Client: How does a small protein grip a site where an exposed leucine and tyrosines lie among arginines and acidic side chains? It has to cover greasy surface while accommodating charge. The target is a flavin reductase like domain-containing protein from Actinomycetes.

Target sequence: MNTDPSAQRPDPDVAPAGAAPDVAPLRFRQVMGRFATGVAVVTTVADGVDHGMTVNAFTSVSLEPPLVLFCVDRTARFHDMVLDSGLWAVSVLTEGMRDVSRWFATRGHRVDGRLRAWGHRRGAATGAVIFTGAVAALECRTYAVHDGGDHSIVVGEVLDLDTPDPSGKPLLYYEGEYRGISWA

Starting minibinder, 90 residues: MSKEVREEIKWIEGDKELKELLEELIEVAKEEIEDPEEAEEVLEKFLESLVIVVKKYRRKGKSEEEVKEQVAELLRFLIREVKNGMYYMV

Consultant: The binder meets the site mainly with helices 3 and 4 and its tail loop. All structures here are predicted, and the binding outcomes are computed from them, not measured. Each trial is compared with the baseline, the best design so far.

Client: In binder helix 4, F77 lies against target L26, R29, Q30, E175 and G176, and R80 hydrogen-bonds to the E175 backbone. Does F77A with R80K do anything to binding?

Consultant: Yes, it weakens predicted binding. K80 keeps the hydrogen bond and adds a salt bridge to target E177, but A77 makes no lasting contact. Losing the ring is the likelier cause, though neither mutation is isolated.

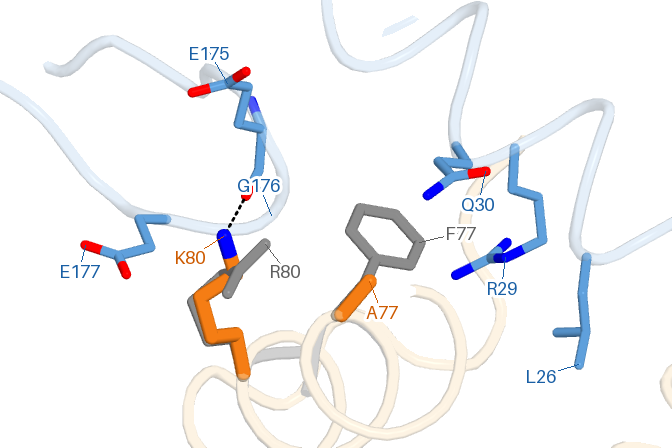
F77A and R80K near target L26, R29, Q30, E175 and E177, with old side chains gray, new ones orange and target residues blue. In every panel, a dashed line is a polar contact in that particular model; the text counts only contacts that most of the models share.

Client: K56, in helix 3, forms a salt bridge with target D22. I'm worried K56Y might wreck binding. Should I be?

Consultant: No, it seems to leave modelled binding alone. Tyrosine still rests against D22, suggesting the charge pair is dispensable.

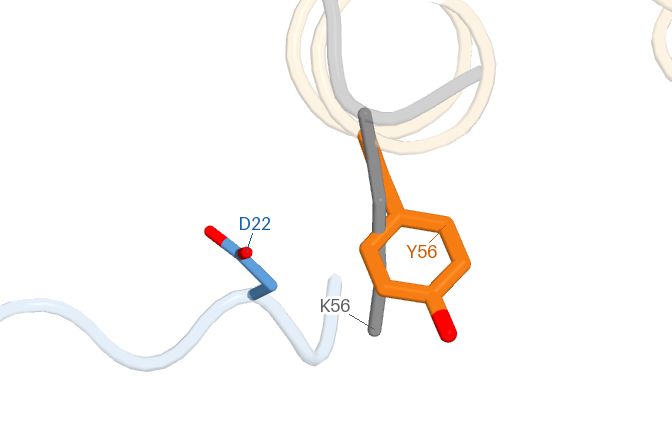
K56Y beside target D22.

Client: M86, in the tail, touches target T54, Y173 and Y178, and its backbone bonds to R29. Is the M86R variant a stronger binder?

Consultant: No, it is predicted to bind about as well. Arginine keeps the R29 and Y173 contacts and hydrogen-bonds to target N56, perhaps offsetting the lost packing.

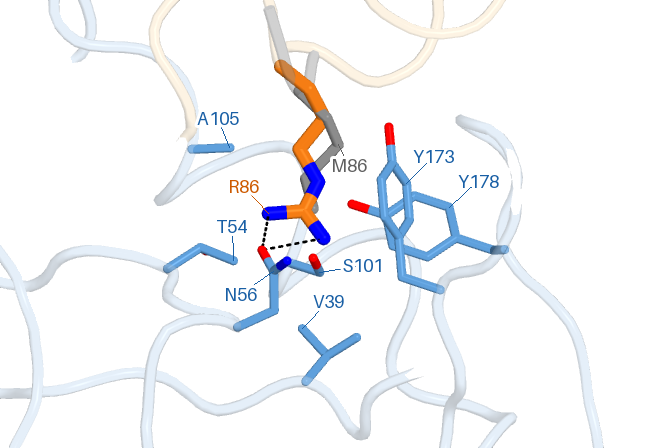
M86R among target T54, N56, Y173 and Y178.

Client: L74, in helix 4, sits against target L26 and Q30, while R80 bonds to target E175. Does L74W with R80H affect binding?

Consultant: Yes, predicted binding is far weaker. No reliable arrangement of the complex emerges, so there are no contacts to interpret. Tryptophan may be too bulky, but histidine could contribute.

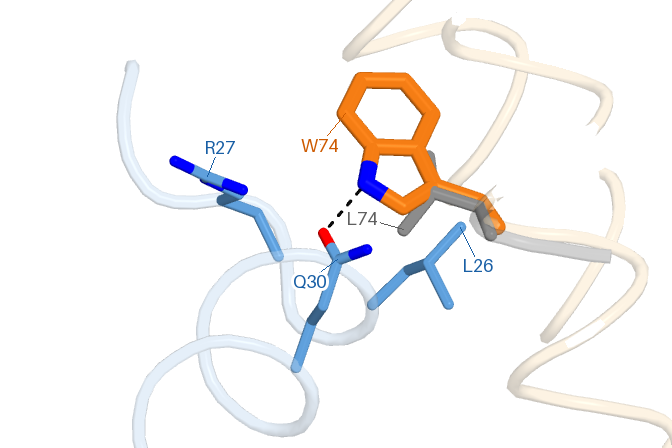
L74W with target L26, R27 and Q30.

Client: In helix 3, E38 grazes target R107 and K56 pairs with target D22. Should I worry about E38V with K56N?

Consultant: No, binding is expected to hold. V38 has no stable contact, and the binder's N56 hydrogen-bonds to the D22 backbone. Neither original charge appears essential.

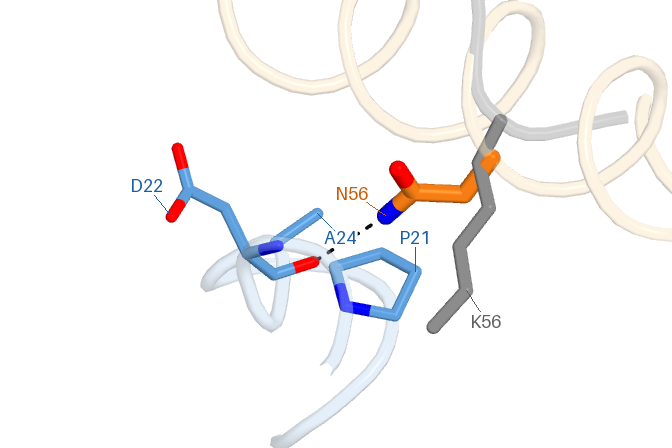
K56N near target P21, D22 and A24.

Client: The tail's M89 touches target V55 and bonds through its backbone to R29. Does M89L make a stronger binder?

Consultant: No, the prediction is about the same. Leucine settles against target Y173 instead, so the tail may have comparable ways to sit.

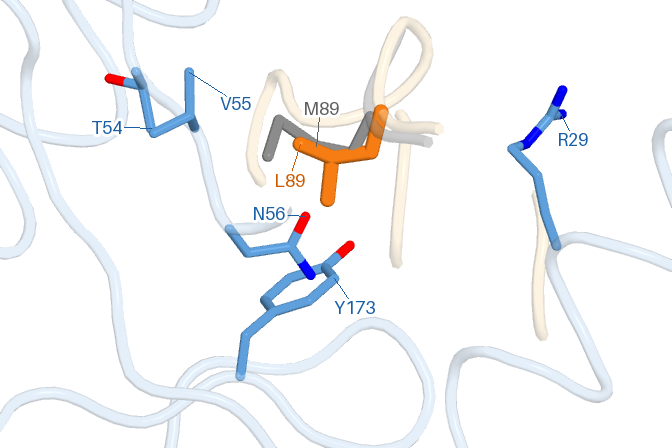
M89L near target R29, V55 and Y173.

Client: F46, in helix 3, only brushes target L26, and K56 has its salt bridge to target D22. Does F46I with K56R change anything?

Consultant: Not really, it's predicted to be neutral. I46 packs against L26, and R56 keeps the bridge while adding a bond to the D22 backbone. Binder S49, L50 and F77 lose interactions with L26, possibly cancelling those gains.

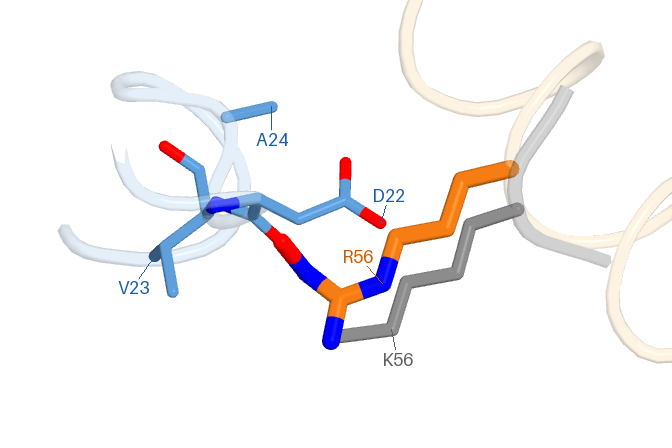
K56R beside target D22, V23 and A24.

Client: V53, in helix 3, skims target A24 and R27, and K83, in helix 4, just reaches target R102. Could V53I with K83R spoil binding?

Consultant: No, computed binding hardly moves. Isoleucine packs against A24 and R27, and the R83 backbone bonds to R102. Extra contacts need not improve a design.

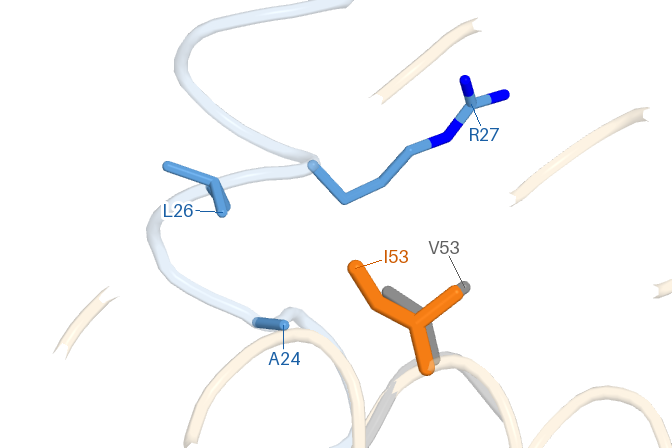
V53I near target A24, L26 and R27.

Client: W11, in helix 1, has no consistent target contact, while L78, in helix 4, touches target L26. Is the variant with W11Y and L78F stronger?

Consultant: Yes, it is predicted to be stronger, and becomes the baseline. F78 stays against L26, binder F46 replaces L50 on that leucine, and binder Q70 bonds to target Q30. The helices may settle differently, but neither mutation can take sole credit.

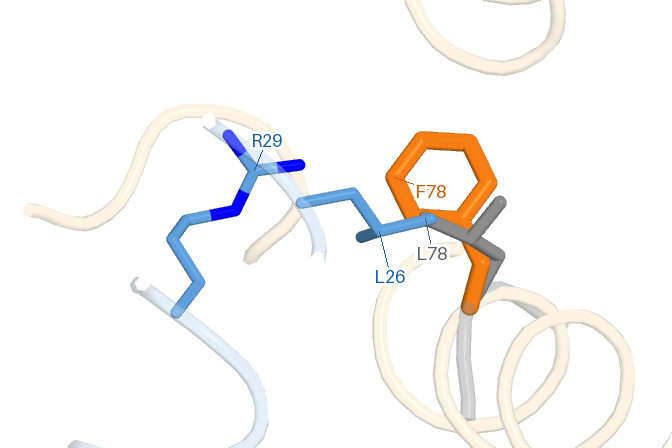
L78F beside target L26 and R29.

Client: K56 now bonds to the backbone of target D22, and Q70, in helix 4, to target Q30. Does K56S with Q70M do anything?

Consultant: Not really, the modelled effect is neutral. Serine lets go of the target, and methionine leans on target R27. Both hydrogen bonds look replaceable.

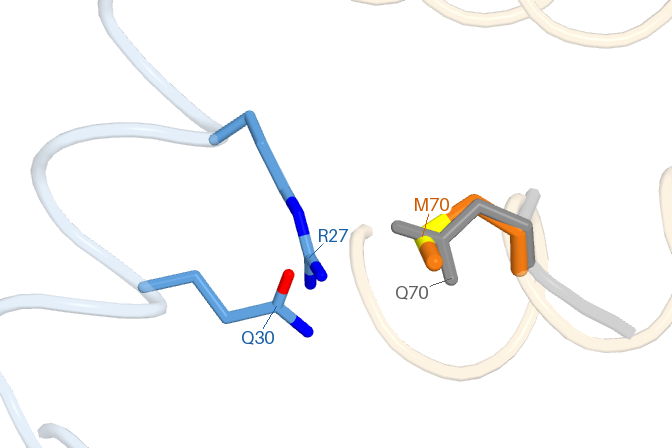
Q70M near target R27 and Q30.

Client: R80 bonds to target E175, and M86 covers target T54, Y173 and Y178. Should R80I with M86L worry me?

Consultant: No, predicted binding stays level. Both new side chains touch target E177, and L86 retains the tyrosines. Binder N84 loses its bonds to target G176 and Y178, but new contacts may compensate.

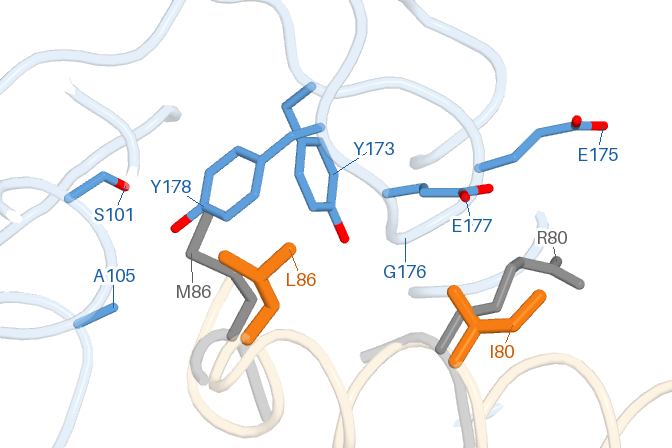
M86L and R80I among target Y173, E175, E177 and Y178.

Client: Is Q70M alone stronger, changing the partner of target Q30 while keeping K56?

Consultant: No, it is expected to bind about as well. Methionine again meets target R27, apparently an even trade. The similar result with K56S suggests that lysine adds little.

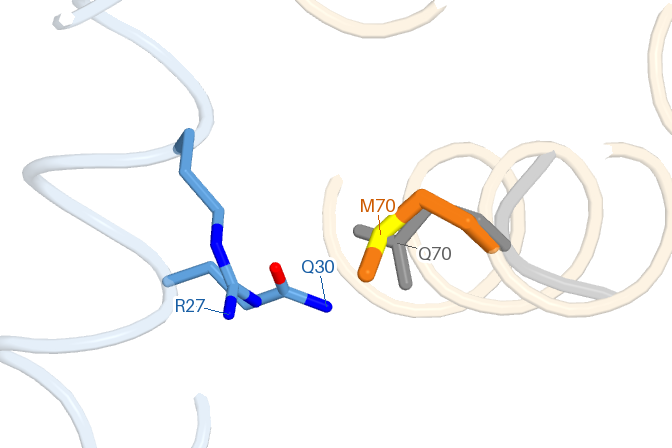
Q70M beside target R27 and Q30.

Client: F77 spans target L26, R29, Q30, E175 and G176. N84, also in helix 4, hydrogen-bonds to target G176, E177 and Y178. Does F77I with N84L alter binding?

Consultant: Yes, it weakens computed binding. I77 scarcely reaches Q30 and E175, and L84 touches E177 and Y178 without the hydrogen bonds. Either could matter, though both trials that remove the F77 ring fare worse.

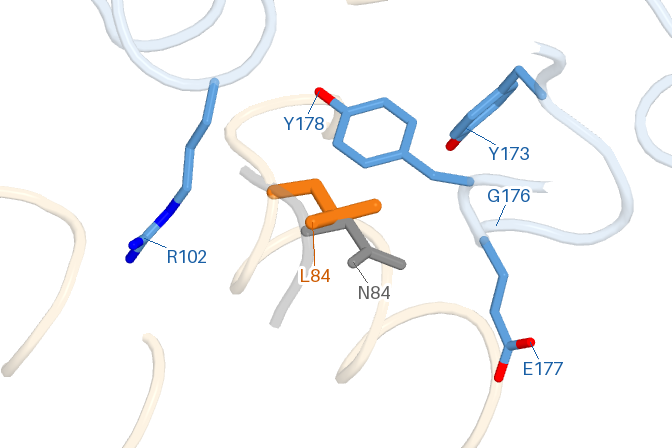
N84L near target G176, E177 and Y178.

Client: F46 now packs against target L26. I'm worried F46A might wreck binding. Should I be?

Consultant: No, it is predicted to enhance it, and F46A joins the baseline. Alanine only grazes L26, so the contacts don't explain the gain. A small residue might let the helices seat more comfortably.

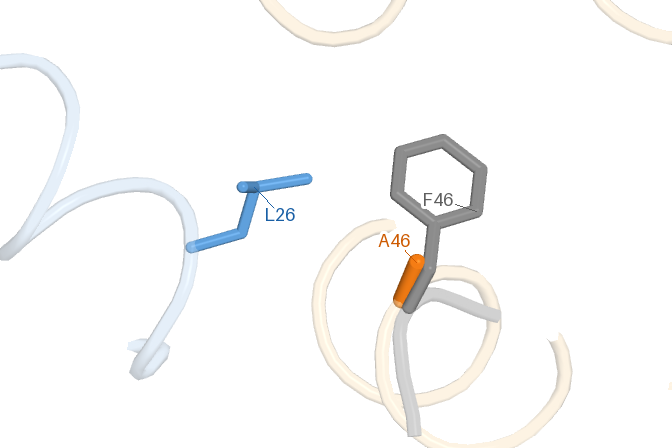
F46A beside target L26.

Client: L74 now nestles against target L26, R27 and Q30. Is the L74S variant stronger?

Consultant: No, it's predicted to be weaker. Serine hydrogen-bonds to Q30 but gives up the packing. Alongside the tryptophan trial, this suggests the spot suits a medium-sized hydrophobic side chain.

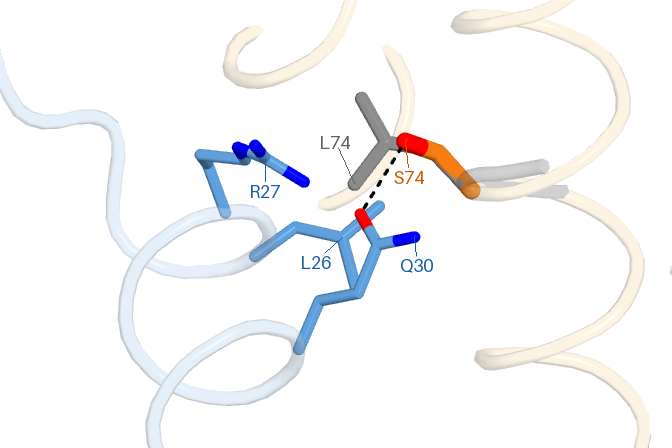
L74S with target L26, R27 and Q30.

Client: In helix 4, E73 brushes target Q30, while E81 forms a salt bridge with target R29 and a hydrogen bond with Y173. Does E73Q with E81R matter?

Consultant: Yes, it greatly weakens predicted binding. Q73 remains marginal. R81 keeps the Y173 bond but puts positive charge beside R29, and binder M86 loses its hold on R29 and T54. Repulsion is the likely cause, although E81R is not isolated.

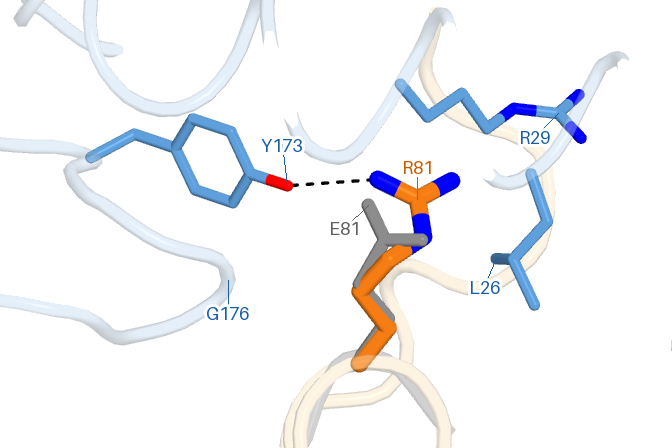
E81R near target R29 and Y173.

Client: In the binder's loops, E34 just reaches target H109, and Y88 lies against target R107. Is E34D with Y88N a risk?

Consultant: No, modelled binding is about unchanged, so neither is kept. D34 hydrogen-bonds to H109, while N88 only skims target R29, A105 and R107. The ring seems dispensable.

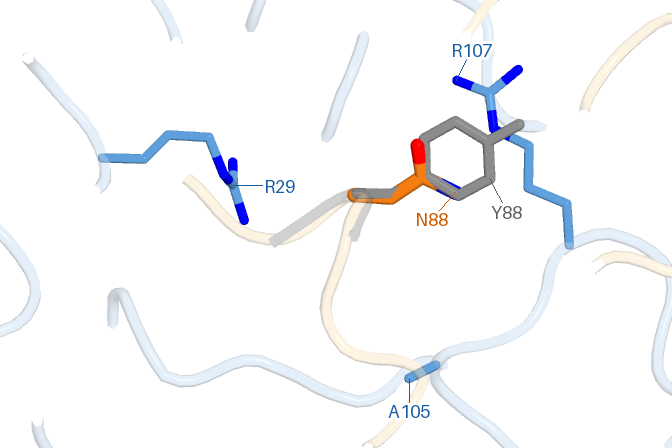
Y88N near target R29, A105 and R107.

Client: F78 touches target L26, and Y88 rests on target R107. Is the variant with F78L and Y88N stronger?

Consultant: Yes, it is predicted to be stronger, and both are kept. L78 still meets L26, and N88 hardly reaches R107. Binder E34, E38 and E81 gain packing on target H109, R107 and R29 respectively, while hydrogen bonds to R29 and Y173 disappear. The cause is unclear: Y88N was neutral alongside E34D, and both directions of the swap at 78 occur in improved pairs.

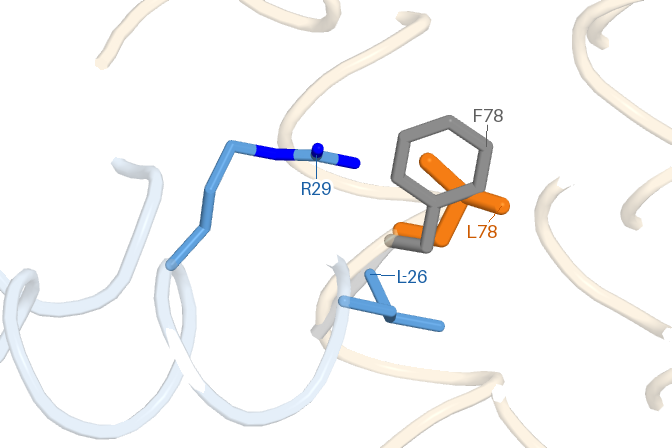
F78L beside target L26 and R29.

Client: Which design comes out best overall?

Consultant: That baseline, which is predicted to bind far better than the start. It carries W11Y, F46A and Y88N, with position 78 back to leucine.

Final sequence: MSKEVREEIKYIEGDKELKELLEELIEVAKEEIEDPEEAEEVLEKALESLVIVVKKYRRKGKSEEEVKEQVAELLRFLIREVKNGMYNMV

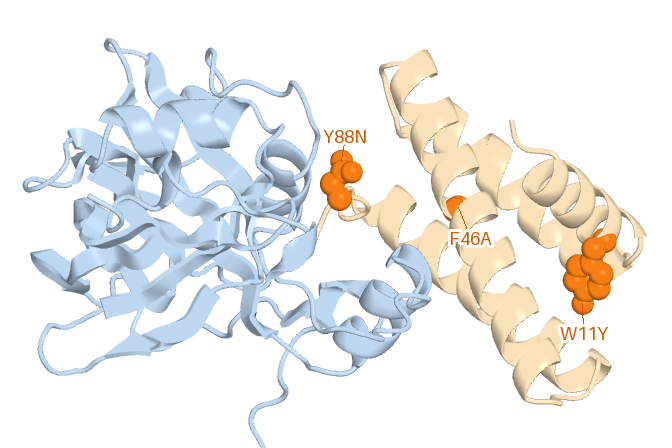
The final complex, with the target pale blue, the binder pale orange and side chains that differ from the start as orange spheres.

Client: So what does this target want from a binder?

Consultant: The predictions favor hydrophobic cover for target L26 and its neighbors, supplied mainly by helix 4: a leucine-sized residue at 74, an aromatic ring at 77, and leucine or phenylalanine at 78. Next to that patch, they favor an acid at 81 facing target R29. Binder S49 and N84 add hydrogen bonds to the target backbone, though their worth is not isolated.

Alanine is favored over phenylalanine at 46, while binder positions 56, 70, 86 and 89 tolerate the substitutions tried. The predictions argue against removing the ring at 77, placing a small polar or very bulky residue at 74, and bringing positive charge up to target R29.